One serine sits at the heart of our site, on a strand of a DUF3052 domain-containing protein, and the second helix of a 64-residue minibinder gathers its side chains around it.

Here is the target: MSATAGQAQGERSLAERLGLKPGQVVQEVGWDEDCDEELRQSIEELTGNELVDEDYDDVVDVVLLWFRDGDGDLFDVLSDAQTVLADGGQIWLLTPKAGRSGHVEPSDIGEDAATAGLSQTSSISAARDWSGTRLVAPRTRR

And here is the starting binder: SQEEKVEEIAEEAKEEVKQDPNNLYTIQHKYWAKVEKMDIDDEVKDRAYVEIDEIAEEIKKENQ

A model of the two together, with the target as the first chain:
């Protein structure tokens, strides 16, 4: 039984650690040249869909939000992201790690997310330079 | 070895999270920063980040 080597080499791929699933539609917000291409590719490979941009005019399952200190008001950006989410959708907030340009303090993330009505349910090292914070609306269950 | 250094810092992170689980995410970020500053290969750092995340998730589940 030779390895179906692709799965083994992507052991706990970046997208798998974000809990993404095949078929999900992921909107990307805040792309710029500093974004991590390996993560973006991992997400597209796992979901089977290209990342959609801000012009996408339907609901999405996930908003992948690249945010750096200086990109504006995190509360406003999180509020806007929520407007496009399907029921049960999630935001993955990607912020530069400590020591990187545009670093956002974890306490500030927590405060702004709470103000926006979101609950932080997970945090991971999403890429070498980027932390990932999973945010969901805590009271959307019917 | 570099792997021993990762094992030591992961155990340190585990103990700190256990003592203060209400600060789980802040501690997690703290230990990512510690790993970043270590004099070890980038590939070893990548594994250390994953191990820290797994420890944090394990302890979060234990405190449910």
């Amino acid at each position: 039984m030779s390895a179906t080597a692709g799965q083994a080499q992507g052991e706990r791929s970046l997208a798998e650690r974000l809990g993404l699933k095949p078929g999900q539609v992921v909107q990307e917000v805040g792309w710029d040249e500093d974004c991590d291409e390996e993560l973006r590719q991992s997400i597209e490979e796992l979901t089977g869909n290209e990342l959609v941009d801000e012009d996408y005019d339907d609901v999405v399952d996930v908003v992948l939000l690249w945010f750096r200190d200086g990109d504006g008001d995190l509360f406003d950006v999180l509020s806007d992201a929520q407007t496009v989410l399907a029921d049960g959708g999630q935001i993955w907030l990607l912020t530069p790690k400590a020591g990187r340009s545009g670093h956002v303090e974890p306490s500030d993330i927590g405060e702004d997310a709470a103000t926006a009505g979101l609950s932080q349910t997970s945090s991971i090292s999403a890429a070498r330079d980027w932390s990932g914070t999973r945010l969901v609306a805590p009271r959307t269950r019917r | 070895s570099q792997e021993e250094k990762v094992e030591e810092i992961a155990e340190e992170a585990k103990e700190e999270v256990k003592q203060d689980p209400n600060n789980l995410y802040t501690i997690q970020h703290k230990y990512w920063a510690k790993v970043e500053k270590m004099d070890i290969d980038d590939e070893v750092k990548d594994r250390a980040y994953v191990e820290i995340d797994e420890i944090a998730e394990e302890i979060k589940k234990e405190n449910q």

That serine is the target's Ser123. Beside it lie Ile124 and Ser125, and nearby loops carry the positively charged Lys97, Arg100 and Arg128. Every structure, and every gain, loss or tie, is a computed estimate rather than a measurement. We build each mutant on the best design so far, the template, and compare the two.

## Mutant 1: H29F/D46E/Y49K

The binder's His29 rests against target Pro106 and hydrogen-bonds to Ser123, its Asp46 pairs with Arg128, and its Tyr49 leans on Ser125. With H29F/D46E/Y49K, the mutant is predicted to underperform the template by a wide margin. No reliable bound arrangement emerges, so we can neither read new contacts nor blame one swap.

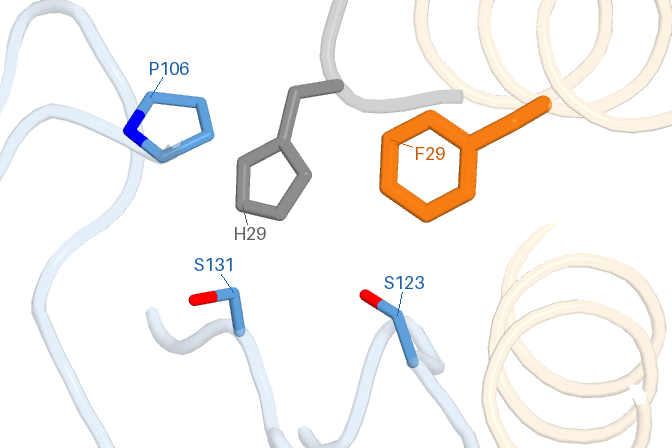
H29F is laid onto the earlier pose near target Pro106, Ser123 and Ser131, with the old side chain gray, the new one orange and target residues blue. These views use one predicted model apiece and draw its polar contacts as dashes; the description keeps to bonds found in a majority of the models.

## Mutant 2: E54W

Glu54, on the binder's third helix, makes no lasting contact. For binding to the target, E54W is predicted to be neutral. The tryptophan finds no steady partner either, which probably explains why its bulk adds nothing.

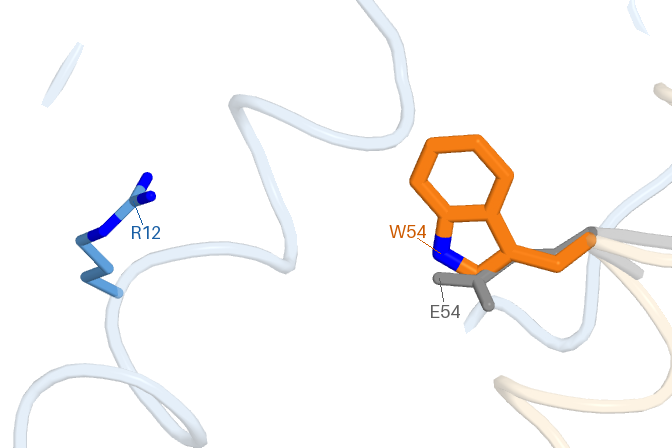
E54W is shown with target Arg12.

## Mutant 3: Y25F/Q28N/Y49D

The binder's Tyr25 lies along target Gln120, Ser122 and Ser123 and hydrogen-bonds to the strand's backbone. Its Gln28 bonds to the backbone of Ser123, while its Tyr49 touches Ser125. Y25F/Q28N/Y49D seems to diminish predicted affinity. Phe25 keeps the packing without the hydrogen bonds, the shorter Asn28 hardly reaches Ser123, and Asp49 gains a salt bridge to target Lys97. The lost bonds may outweigh that gain.

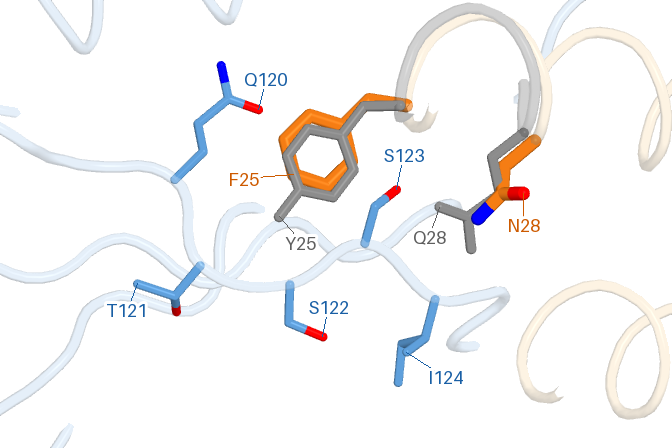
Y25F and Q28N are shown along target Gln120 through Ile124.

## Mutant 4: Y49D

Now we replace only the binder's Tyr49, the ring against target Ser125. Y49D is predicted to outperform the template by far, and this mutant takes its place. Asp49 still touches Ser125 and bridges to Lys97, while binder Glu36 settles against target Arg100. A carboxylate probably suits this positive neighborhood better than a ring. The previous loss therefore points to Y25F, Q28N or both.

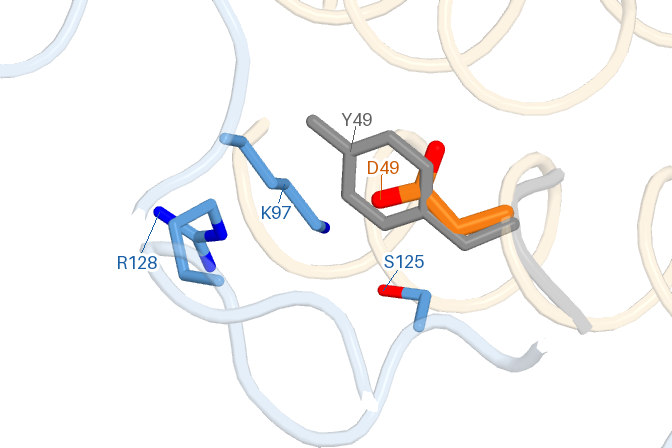
Y49D is shown with target Lys97, Ser125 and Arg128.

## Mutant 5: Y25W

Return to binder Tyr25, lying over target Gln120, Ser122 and Ser123. For modelled binding, Y25W is neutral. The larger ring also covers Thr121, but apparently that extra reach is worth little.

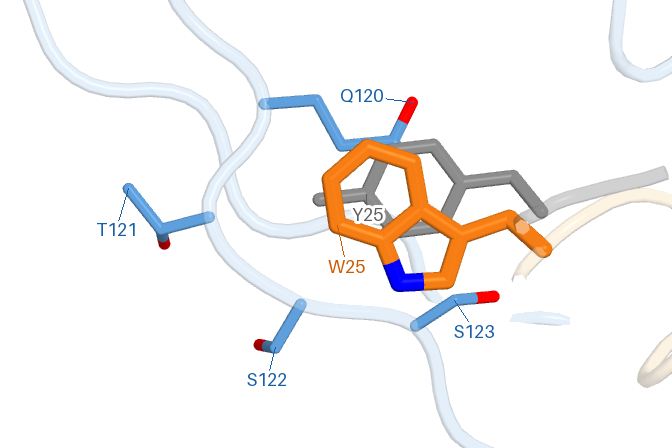
Y25W is shown beside target Gln120 through Ser123.

## Mutant 6: Q28E/E43P/R47Y

On the binder, Gln28 bonds to the target's Ser123 backbone, Glu43 has no stable partner, and Arg47 just grazes target Gln7. Q28E/E43P/R47Y appears to cut predicted affinity sharply. The complex has no dependable pose, leaving us only inferences: glutamate lacks glutamine's hydrogen-bond donor, and proline may disturb the third helix.

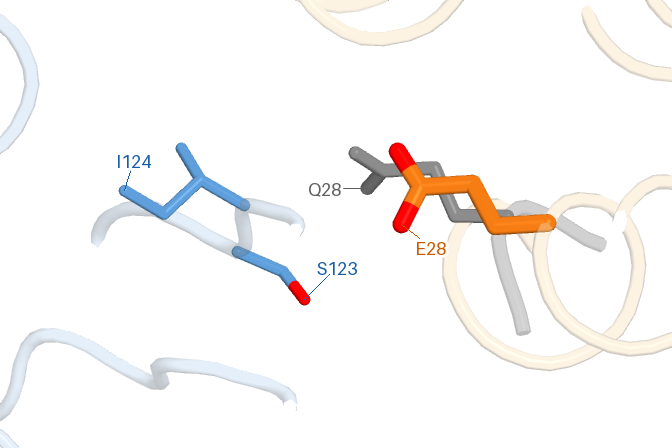
Q28E is laid onto the earlier pose beside target Ser123 and Ile124.

## Mutant 7: E36D

Glu36, on the binder's second helix, lies against target Arg100 and forms a salt bridge with it. E36D is computed to outperform the template, so we carry it forward with Y49D. Asp36 keeps the bridge and gives up the packing. Perhaps a shorter side chain loses less freedom in making the same charge pair.

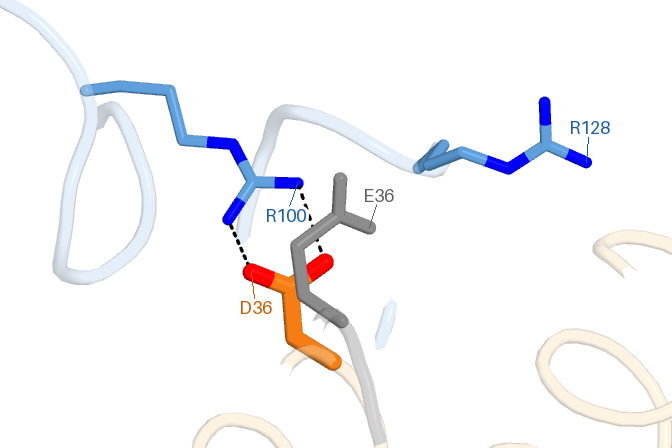
E36D is shown with target Arg100 and Arg128.

## Mutant 8: W32F

The binder's Trp32 spreads from the second helix across target Ser123, Ile124, Ser125 and Ser131. For predicted binding, W32F is severely detrimental. Phenylalanine reaches only Ile124 and Ser125, suggesting that this surface needs the full breadth of the indole ring.

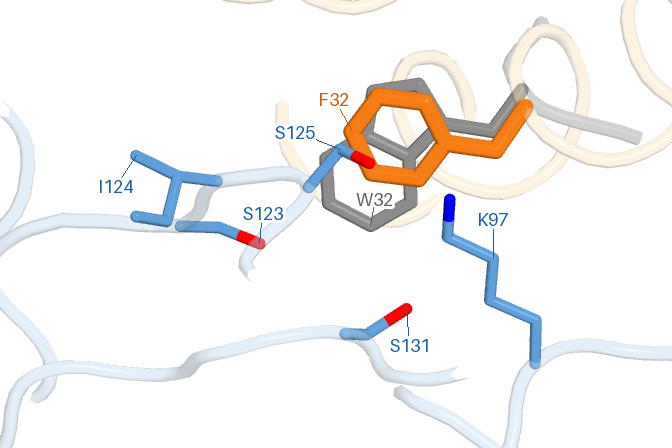
W32F is shown with target Lys97, Ser123, Ile124, Ser125 and Ser131.

## Mutant 9: Y25L/H29E/E54N

In this template, Tyr25 covers the target strand and bonds to its Thr121 backbone, His29 touches target Pro106, and Glu54 remains unengaged. Y25L/H29E/E54N seems to weaken modelled affinity greatly. The binder shifts: Leu25 moves onto Pro106, and Glu29 only brushes target Ala98 and His103. Binder Trp32 loses Ser123, Asp36 loses its bridge to Arg100, and Asp42 no longer rests against Arg128. The swaps at 25 and 29 are the likelier causes, though we cannot separate them.

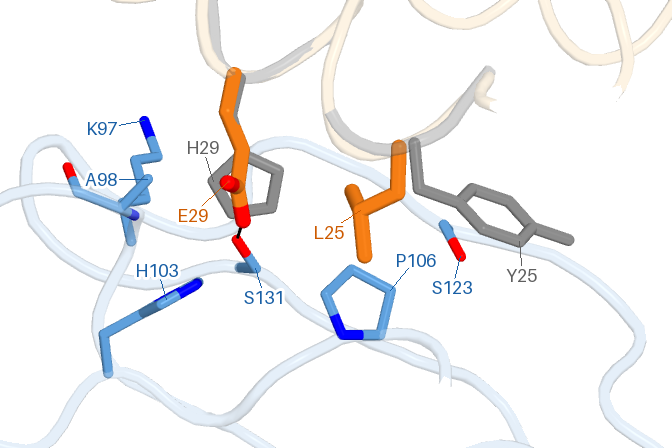
Y25L and H29E are shown near target Ala98, His103, Pro106 and Ser123, with the old binder laid onto the new pose.

## Mutant 10: Y25W

With Asp36 in place, we revisit binder Tyr25 and its bond to the backbone of target Thr121. Y25W is predicted to match the template. Tryptophan trades that bond for packing against Thr121, plausibly an even exchange.

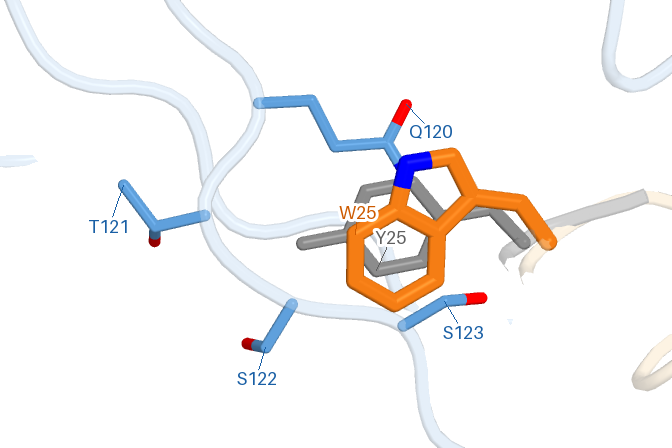
Y25W is shown along target Gln120 through Ser123.

## Mutant 11: Y25F

Next we remove just the hydroxyl of binder Tyr25, the group able to bond to target Thr121. For computed binding, Y25F is neutral. The ring lies along Gln120 through Ser123, so the hydroxyl looks dispensable. That makes Q28N the main suspect in mutant 3, although the template has changed since.

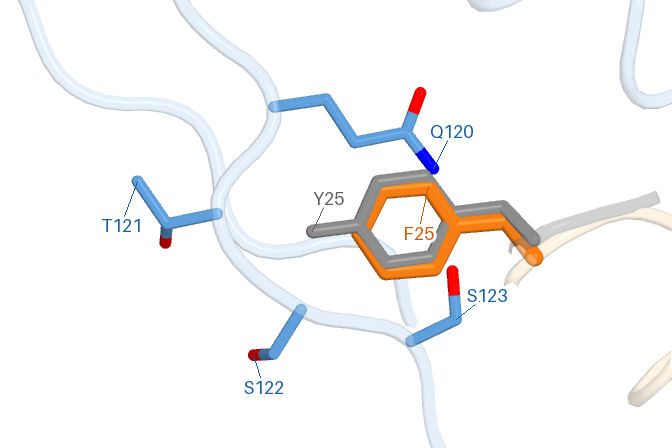
Y25F is shown beside target Gln120 through Ser123.

## Mutant 12: R47Q

Arg47, on the binder's third helix, now holds nothing on the target. R47Q seems to leave predicted affinity intact. Glutamine is equally unattached, so this positive charge probably contributes little.

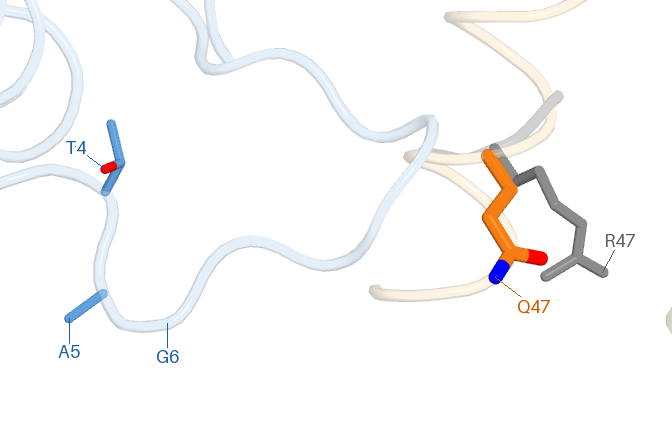
R47Q is shown with target Thr4, Ala5 and Gly6.

## Mutant 13: E54I

Here the binder's unpartnered Glu54 becomes hydrophobic. E54I is predicted to stand level with the template. Ile54 meets target Gln9, and binder Val50 meets Arg17, but these contacts may be too peripheral to matter.

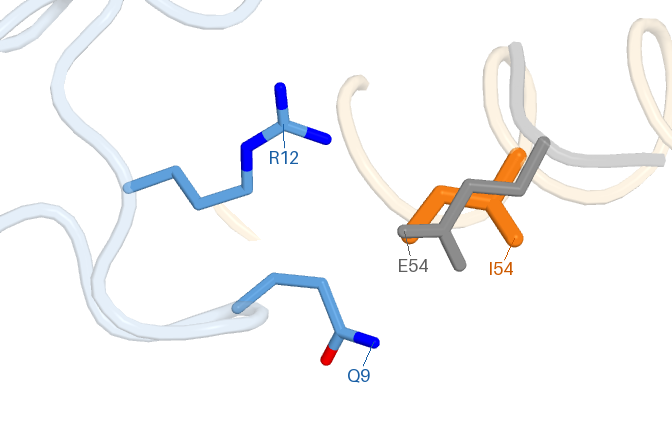
E54I is shown with target Gln9 and Arg12.

## Mutant 14: E8K/E15R/Y25W

Glu8 and Glu15, on the binder's first helix, have no regular target contact, while its Tyr25 holds the strand. For binding, E8K/E15R/Y25W is expected to be neutral. Lys8 and Arg15 stay free, and Trp25 keeps the packing without the Thr121 bond. The reversed charges presumably lie outside the interface.

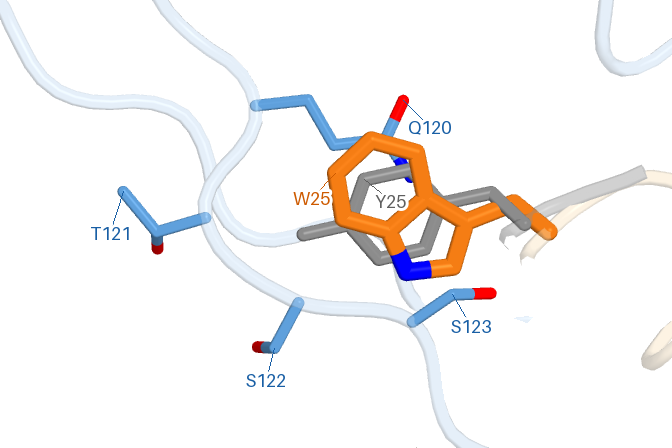
Y25W is shown against target Gln120 through Ser123.

## Mutant 15: E54R

We now reverse the charge of binder Glu54, still without a partner. E54R appears to leave computed affinity unchanged. Arginine secures no contact either, consistent with a tolerant position at the margin of the site.

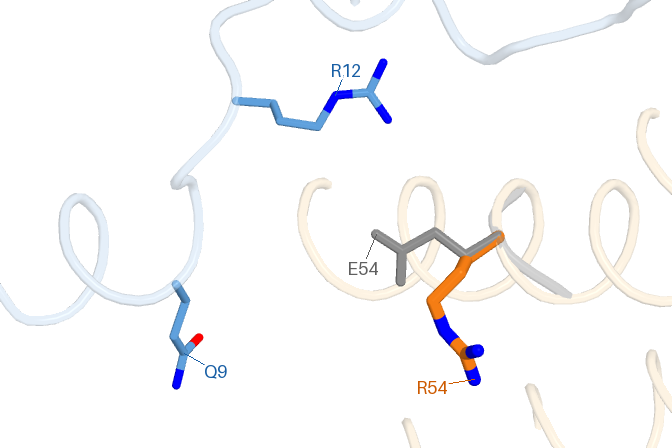
E54R is shown with target Gln9 and Arg12.

## Mutant 16: Y25W/R47E/K60F

The binder's Tyr25 and Lys60, the latter late in the third helix, both hydrogen-bond to the backbone of target Thr121, while its Arg47 is free. Y25W/R47E/K60F is predicted to outperform the template, and we keep all three swaps. Trp25 lies on Gln120 and Ser123, Phe60 rests on Thr121, and Glu47 has no steady partner. Binder Gln28 gains a hydrogen bond to Ser123, and His29 one to Ser131. The rings may seat the binder more snugly. Y25W alone was neutral, but neither other swap was isolated, so the credit goes to the combination.

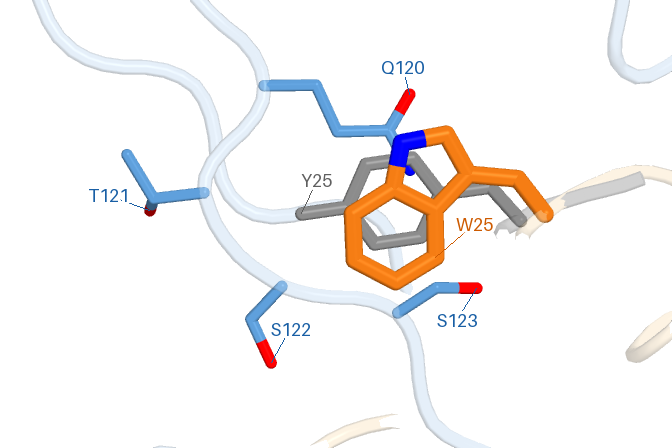
Y25W is shown with target Gln120, Thr121, Ser122 and Ser123.

## What the predictions favor

The best design carries Y25W/E36D/R47E/Y49D/K60F. Its modelled interface is confident, and it is predicted to bind far better than the start.

Here is its sequence: SQEEKVEEIAEEAKEEVKQDPNNLWTIQHKYWAKVDKMDIDDEVKDEADVEIDEIAEEIFKENQ

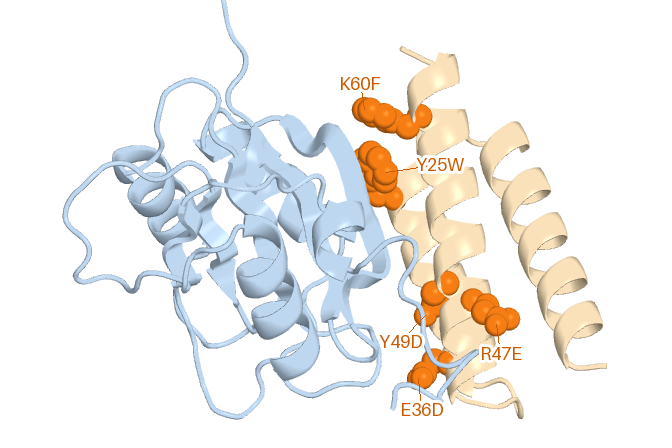
The final complex shows the target in pale blue and the binder in pale orange, with side chains changed from the start as orange spheres.

The predictions favor a binder that covers the target's Ser123 strand with rings and meets its positive loops with acids. Aspartate at binder position 49, facing Lys97, gives the clearest single gain. Aspartate also beats glutamate at 36, facing Arg100, while Asp46 pairs with Arg128.

Along the strand, they favor tryptophan at binder position 32, glutamine at 28 to reach the backbone, and an aromatic ring at 25, where tyrosine, phenylalanine and tryptophan all serve. The binder's His29, Asp53 and Phe60 complete the interface against Pro106, Ile124 and Thr121, respectively, though none was tested alone.

They argue against shrinking binder Trp32 and, less certainly because the swaps came in groups, against replacing Gln28 or His29 or putting proline in the third helix. Changes at the binder's outlying positions 8, 15 and 54 offer no predicted benefit.